Scientist: The target is 5-hydroxyisourate hydrolase from a Chloroflexota bacterium: MSTHVLDTGRGAPAAGVHVTLFKLGEDDRPIRLTQALTDDDGRVRDLLERPLSPGTYRLEFSLAGRTVADDTDDQFFRRLSIDLRIDDASRSYHVPLLVAPFSMTTYRGS

The starting binder is a nanobody: QVKLEESGGGLVQAGGSLRLSCAASGRIFGVYMDGWFRQTPGKERELVAAIIAEDGSTHYADSVKGRFTISRDNAKSTVYLQMNSLKPEDTAVYYCAALSLAEFKFYWGPGTQVTVSS

The predicted pose of the binder on its target:
Amino acid sequence: MSTHVLDTGRGAPAAGVHVTLFKLGEDDRPIRLTQALTDDDGRVRDLLERPLSPGTYRLEFSLAGRTVADDTDDQFFRRLSIDLRIDDASRSYHVPLLVAPFSMTTYRGS
Amino acid sequence: QVKLEESGGGLVQAGGSLRLSCAASGRIFGVYMDGWFRQTPGKERELVAAIIAEDGSTHYADSVKGRFTISRDNAKSTVYLQMNSLKPEDTAVYYCAALSLAEFKFYWGPGTQVTVSS
């Protein structure tokens, strides 16, 4: 599983974003599998170094506490958590994120 | 290769108006957003105004709300920024940009200087 984060408010990749992957267990209880930071290009290329098993996963992006130069931490969007149904564990999944002051947009990429 | 090019910048007195234009030399596949950014020396580039391709919704930085208006003419592949009630603090290089979801990248113009004198 991979992601690519763009900061559309700055027109640039979003480096240093915390990205956490959970697998949901009994009663939708999240079990943390891994965490990574986006690189200088805003990417996490392989969030889990092994194939996913079928199930429901949670992908979480943390934006809280980030400070841009000359700005206070006044971001409206603090966190995005999305639940993903993975049926085909042999497939790679790419889930990009666009972050703006006024919106967050994600989709299943290629 | 697609190029964006701004026009309409220049020197204007405080309280005046300018209209910036951004023309594309070709088609950008899968445009999600057109925007205007500005940058002053020593500061990071900031989003001034955006228009979303899907629904035409517009968004503005707080510092320009009520004074600036972004619009798009799809027939001409041109994006505009109408800047009214200009202040010296609006002095910057203004860049137009387009964000392609299909390519997951920004296209940028070279920028146009806007200078607001008191």

Where do they meet?

Colleague: The binder's CDR3 lies against target strands, with F104 on target H4, L6, P96, L98 and Y107. Binder F37, L99, F106 and W108 gather around the target's T8 to G11 turn, while binder L47, A50 and H59 meet target F102. Numbering runs sequentially along each chain, without an antibody scheme. All structures and effects on binding here come from computational prediction, not laboratory measurement.

Scientist: We'll call the best design so far the reference. What's the verdict on the first step, F29D and G30S in CDR1 with A53V in CDR2?

Colleague: Neutral, in the prediction. None of these positions holds a steady contact with the target, before or after. Binder L47 loses its backbone hydrogen bond to target G9, and binder L101 leaves target L98, at no apparent cost. The starting design remains the reference.

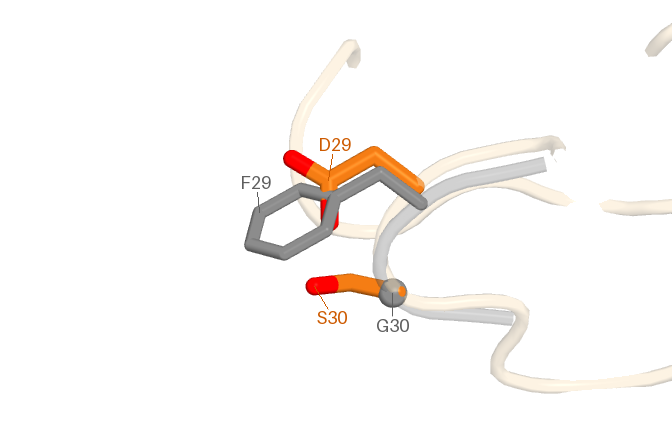
F29D and G30S are shown with old side chains gray and new ones orange; target residues, otherwise blue, are too distant to appear. In every panel, a dashed line is a polar contact in that particular model; some don't hold up in repeat predictions, and the text doesn't count them.

Scientist: Would a variant with Y32I, A50F and F106Y bind better or worse than the reference?

Colleague: Far worse, the prediction says, so the changes are dropped. In the reference, Y32 rests on target L98 and hydrogen-bonds to target T105, A50 meets target F102, and F106 covers target T8 and G11. Isoleucine cannot make that hydrogen bond, and the other changes add bulk. But the variant has no reliable placement, and no single change can be blamed.

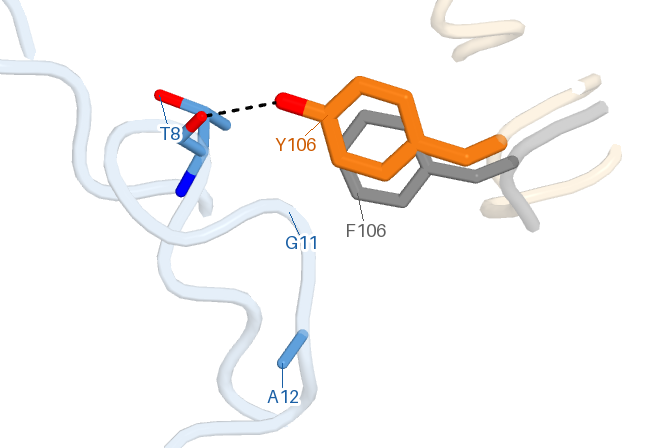
F106Y is shown beside target T8, G11 and A12.

Scientist: Would a variant with M33R, L101P and F106L bind less well?

Colleague: Yes, it is expected to bind far less well, and the reference stands. M33 in CDR1 only grazes target T8 and F102, whereas L101 lies against target L98 and Y107. Proline could distort CDR3, leucine removes the ring over the target's turn, and arginine brings a charge. These remain possibilities, since the variant's position on the target is uncertain.

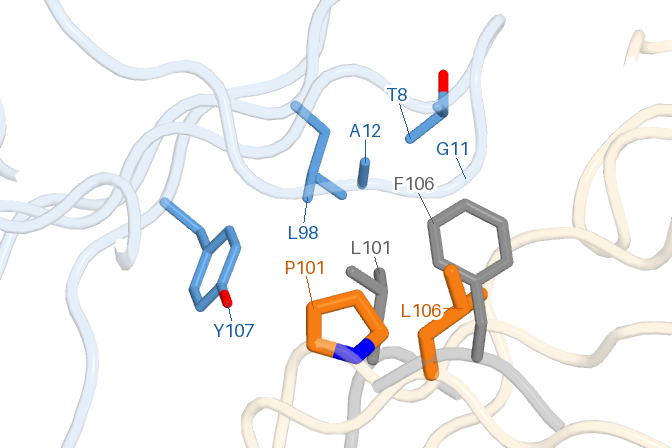
F106L and L101P are shown with target T8, G11, A12, L98 and Y107.

Scientist: Can you tell me whether L99Y alone improves or worsens binding?

Colleague: It greatly worsens predicted binding, so leucine stays. This CDR3 residue sits against target T8 and L98, and with tyrosine no dependable complex emerges. I infer that the space is too tight for a long, rigid ring.

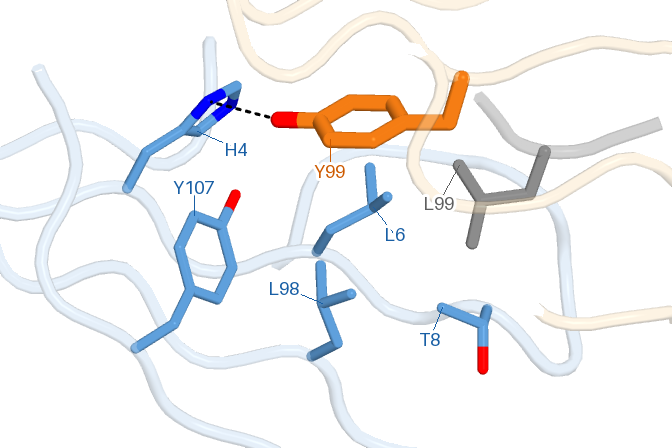
L99Y is shown among target H4, L6, T8, L98 and Y107.

Scientist: Verdict on F104P, also in CDR3?

Colleague: Beneficial in the prediction, and it joins the reference. Proline gives up phenylalanine's contact with target Y107 but still covers target H4, L6, P96 and L98. Binder L101 leaves target L98 and gains a backbone hydrogen bond to target Y107. Binder E103 forms a salt bridge with target R43, and binder Y32 settles against target T105. The compact ring may preserve nonpolar contact while shaping the loop so its neighbours reach their partners.

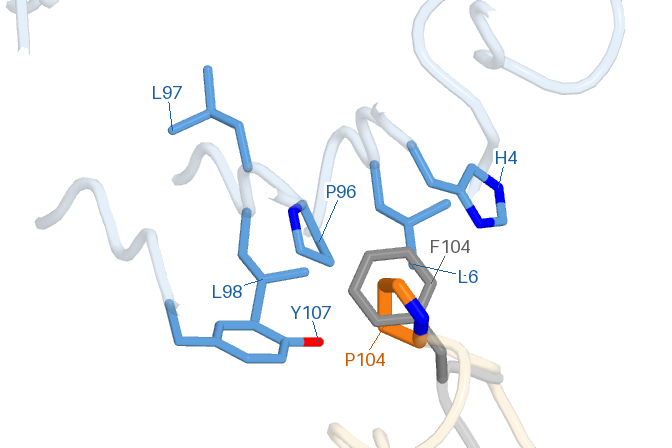
F104P is shown against target H4, L6, P96, L98 and Y107.

Scientist: Would a variant with I28L, V31I and M33E, all in CDR1, bind the target better or worse than the reference?

Colleague: Worse, as modelled, and none of the changes is kept. Positions 28 and 31 have no lasting contact either way. Glutamate at 33 still brushes target T8 but no longer target F102, and binder Y32 loses a hydrogen bond to target S103. An unpaired charge near the interface may be costly, though this step doesn't isolate it.

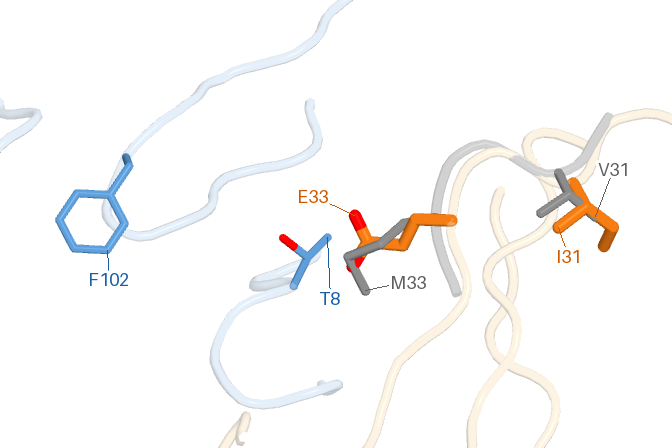
M33E and V31I are shown with target T8 and F102.

Scientist: Would the CDR3 combination L99R, L101F and P104Y bind less well?

Colleague: Yes, predicted binding is far weaker, so it is set aside. The original residues cover target T8, Y107 and the patch around target L6 and L98. All the replacements are larger, and arginine adds charge, so crowding is plausible. Without a trustworthy arrangement of the complex, the new contacts are unknown.

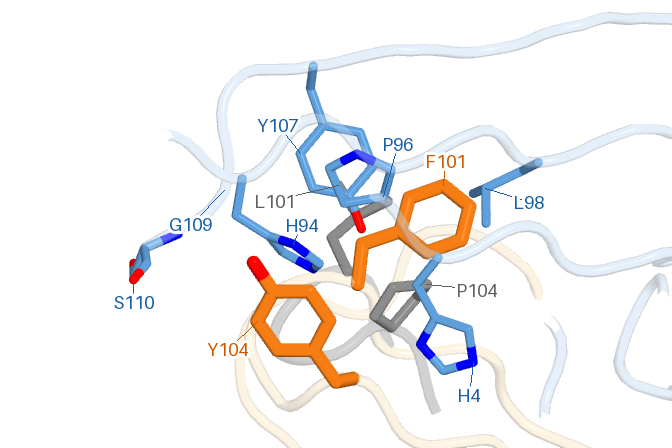
P104Y and L101F are overlaid on the reference's pose, near target H4, H94, P96, L98 and Y107.

Scientist: Does F106M improve or worsen binding?

Colleague: It worsens it sharply in the prediction, so phenylalanine stays. In the reference this CDR3 ring spans target L6, T8 and G11, while methionine merely skims target G11. Glycine leaves the backbone exposed, and a flat ring probably covers that surface better than a flexible chain, even a hydrophobic one.

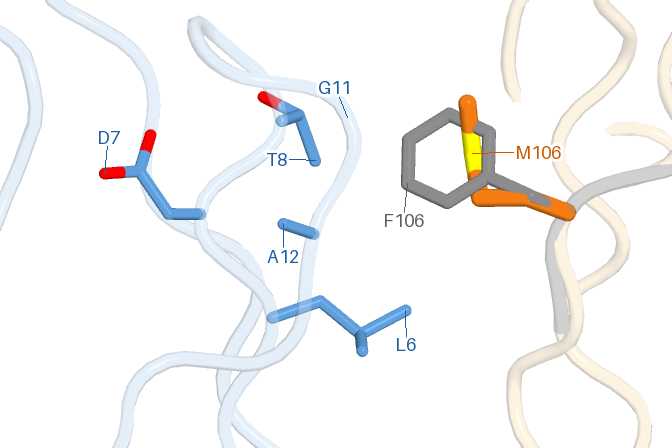
F106M is shown beside target L6, D7, T8, G11 and A12.

Scientist: Verdict on H59V in CDR2?

Colleague: Computed to be neutral, so histidine remains. Valine loses histidine's contact with target F102. Binder Y32 also loses its bond to target S103, and binder L99 leaves target T8, while binder P104 gains a backbone hydrogen bond to target H4. Either these shifts balance, or the contact at 59 contributes little.

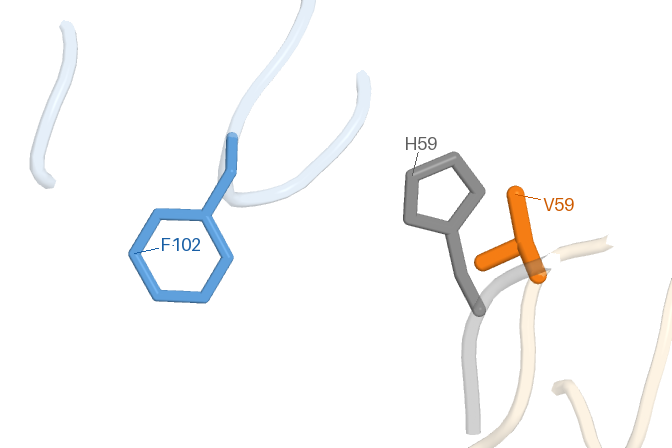
H59V is shown with target F102.

Scientist: Would a variant with M33F, P104K and F106Y bind better or worse than the reference?

Colleague: Much worse, by prediction, and the changes are discarded. The variant cannot be placed with confidence. Lysine puts a flexible, charged chain where proline meets target L6, P96 and L98, tyrosine adds a hydroxyl near the target's turn, and phenylalanine enlarges a residue that had only glancing contact. Any of these could contribute.

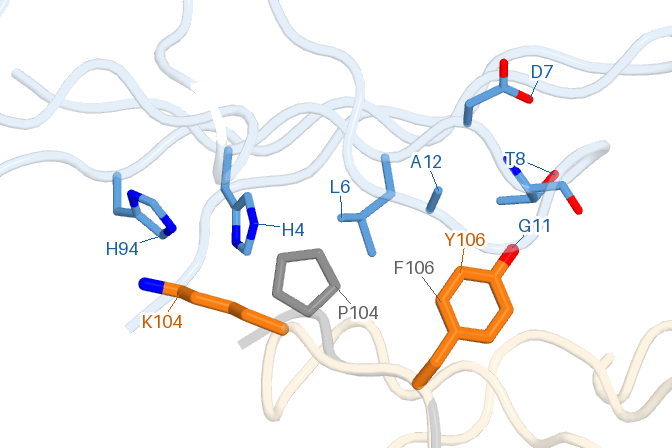
P104K and F106Y are overlaid on the reference's pose, near target H4, L6, T8, G11 and H94.

Scientist: Would a variant with L101I, P104S and K105F in CDR3 bind less well?

Colleague: Yes, far less well as modelled, leaving the reference unchanged. Isoleucine keeps the contacts with target Y107 and adds target L98, and position 105 hardly reaches target L6 either way. Serine hydrogen-bonds to target H4 but loses proline's packing. Binder M33 gains contact with target T8, yet binder E103 loses its links to target R43 and H94. That fits proline organizing the loop, although the other changes may share the blame.

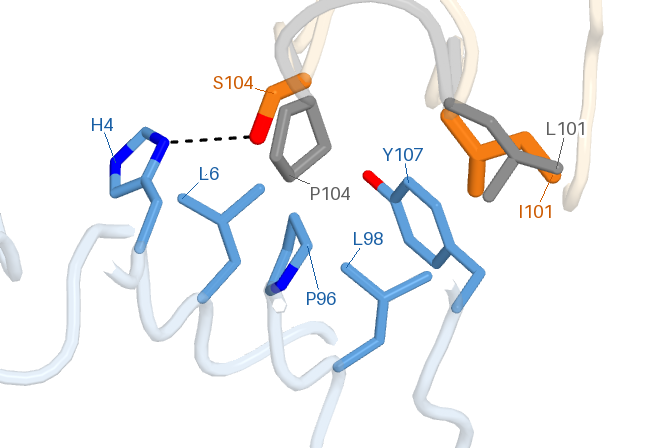
P104S and L101I are shown with target H4, L6, P96, L98 and Y107.

Scientist: Can you tell me whether E103D improves or worsens binding?

Colleague: It improves predicted binding and is carried forward. Aspartate keeps the salt bridge to target R43 and the backbone hydrogen bond to target H94, and adds a backbone hydrogen bond to target H4. The same charge on a shorter side chain may let CDR3 sit closer to the strands.

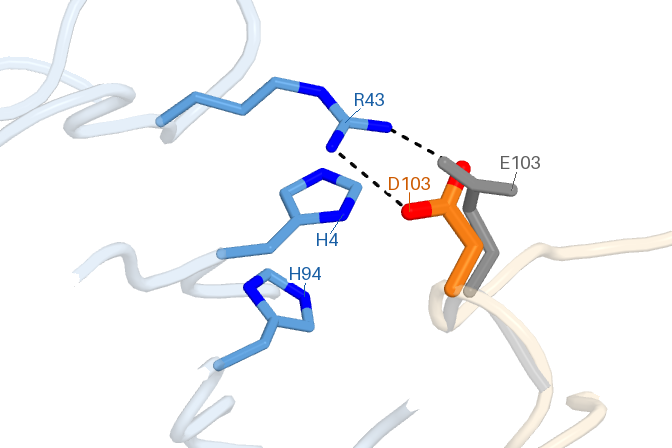
E103D is shown with target H4, R43 and H94.

Scientist: Verdict on L101V?

Colleague: Neutral in the prediction, so leucine stays. Both residues lie against target Y107 and make a backbone hydrogen bond to it. Leucine's extra length seems unnecessary at this point in CDR3.

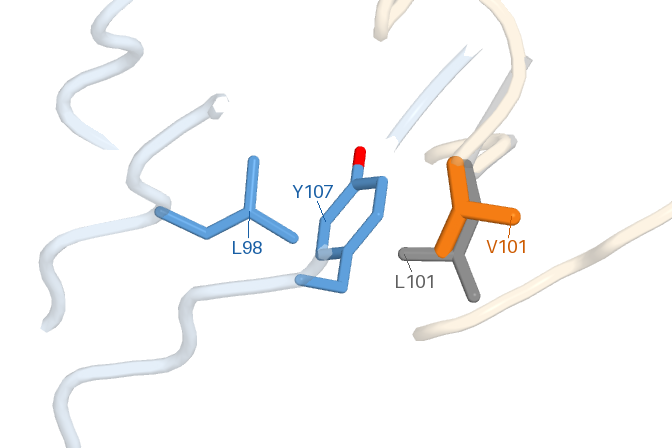
L101V is shown beside target L98 and Y107.

Scientist: Would the L99F variant bind better or worse than the reference?

Colleague: It is predicted to bind far worse and isn't kept. Phenylalanine retains leucine's contact with target T8 but loses target L98. Binder M33 gains contact with target T8, and binder L47 loses its backbone bond to target G9. Taken with L99Y, this suggests that the ring itself fits poorly, with or without a hydroxyl.

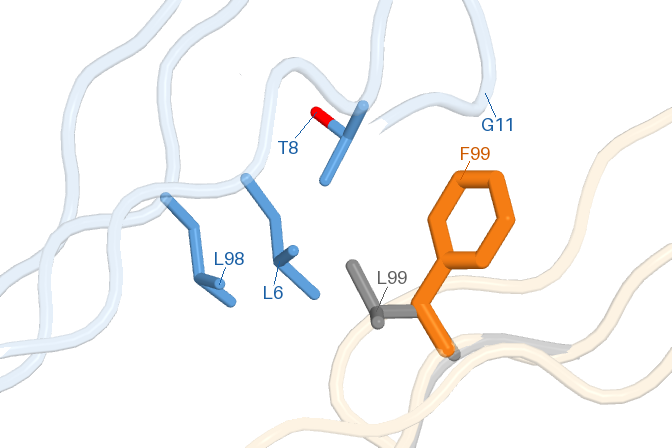
L99F is shown among target L6, T8, G11 and L98.

Scientist: Would a variant with F29D, G30S and L99V bind less well?

Colleague: No, it is expected to bind better, and it becomes the reference. Positions 29 and 30 still have no steady contact. Valine keeps target T8 and loses target L98, while binder M33 settles on target T8 and binder F106 reaches target A12. Binder L47 again loses its bond to target G9. L99F shows the same losses, so they don't explain the opposite outcomes. A smaller residue may let its neighbours approach, but valine isn't isolated here, even though the CDR1 pair appeared in an earlier neutral step.

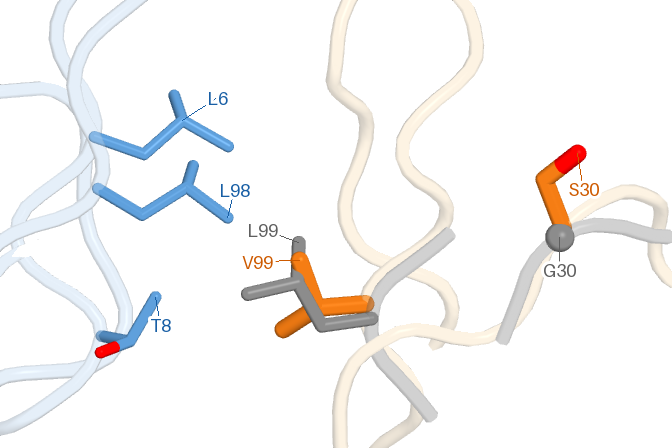
L99V and G30S are shown with target L6, T8 and L98.

Scientist: Does H59F improve or worsen binding?

Colleague: Neither; the prediction looks neutral, and histidine stays. Either ring rests against target F102. Since valine is also tolerated without that contact, this CDR2 position appears permissive.

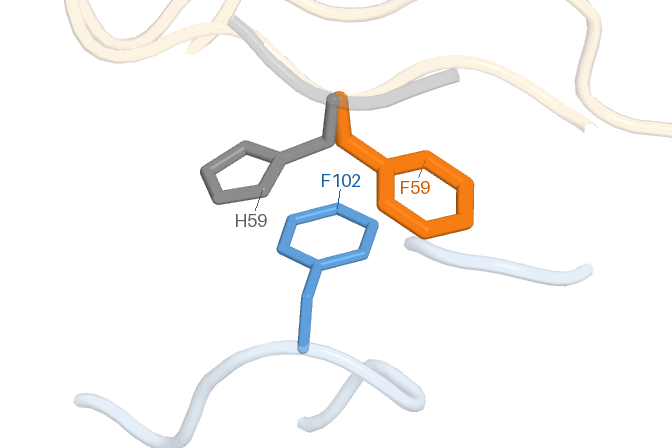
H59F is shown beside target F102.

Scientist: Which design is best overall?

Colleague: The one carrying F29D, G30S, L99V, E103D and F104P, predicted to bind far better than the start, with a confidently modelled interface: QVKLEESGGGLVQAGGSLRLSCAASGRIDSVYMDGWFRQTPGKERELVAAIIAEDGSTHYADSVKGRFTISRDNAKSTVYLQMNSLKPEDTAVYYCAAVSLADPKFYWGPGTQVTVSS

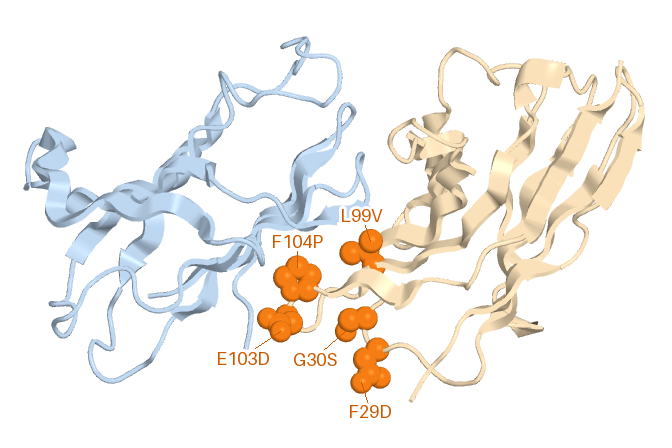
The final complex is shown with the target pale blue, the binder pale orange and the changed side chains as orange spheres.

Scientist: What does this target want from a binder?

Colleague: The predictions favor a closely fitting CDR3. That means proline at 104 on target H4, L6, P96 and L98, a short acid at 103 facing target R43, and phenylalanine at 106 across the target's turn. A modest aliphatic residue suits 99 beside target T8, and either leucine or valine serves at 101 against target Y107. Around these, binder Y32 hydrogen-bonds to target S103 and T105, and framework F37, L47 and W108 enclose the turn. Position 59 has some freedom.

The predictions disfavor aromatic rings at 99 and methionine at 106. With less certainty, because the changes came in groups, they also argue against charge at 33, replacing Y32, tyrosine or leucine at 106, and trading P104 for serine, lysine or tyrosine.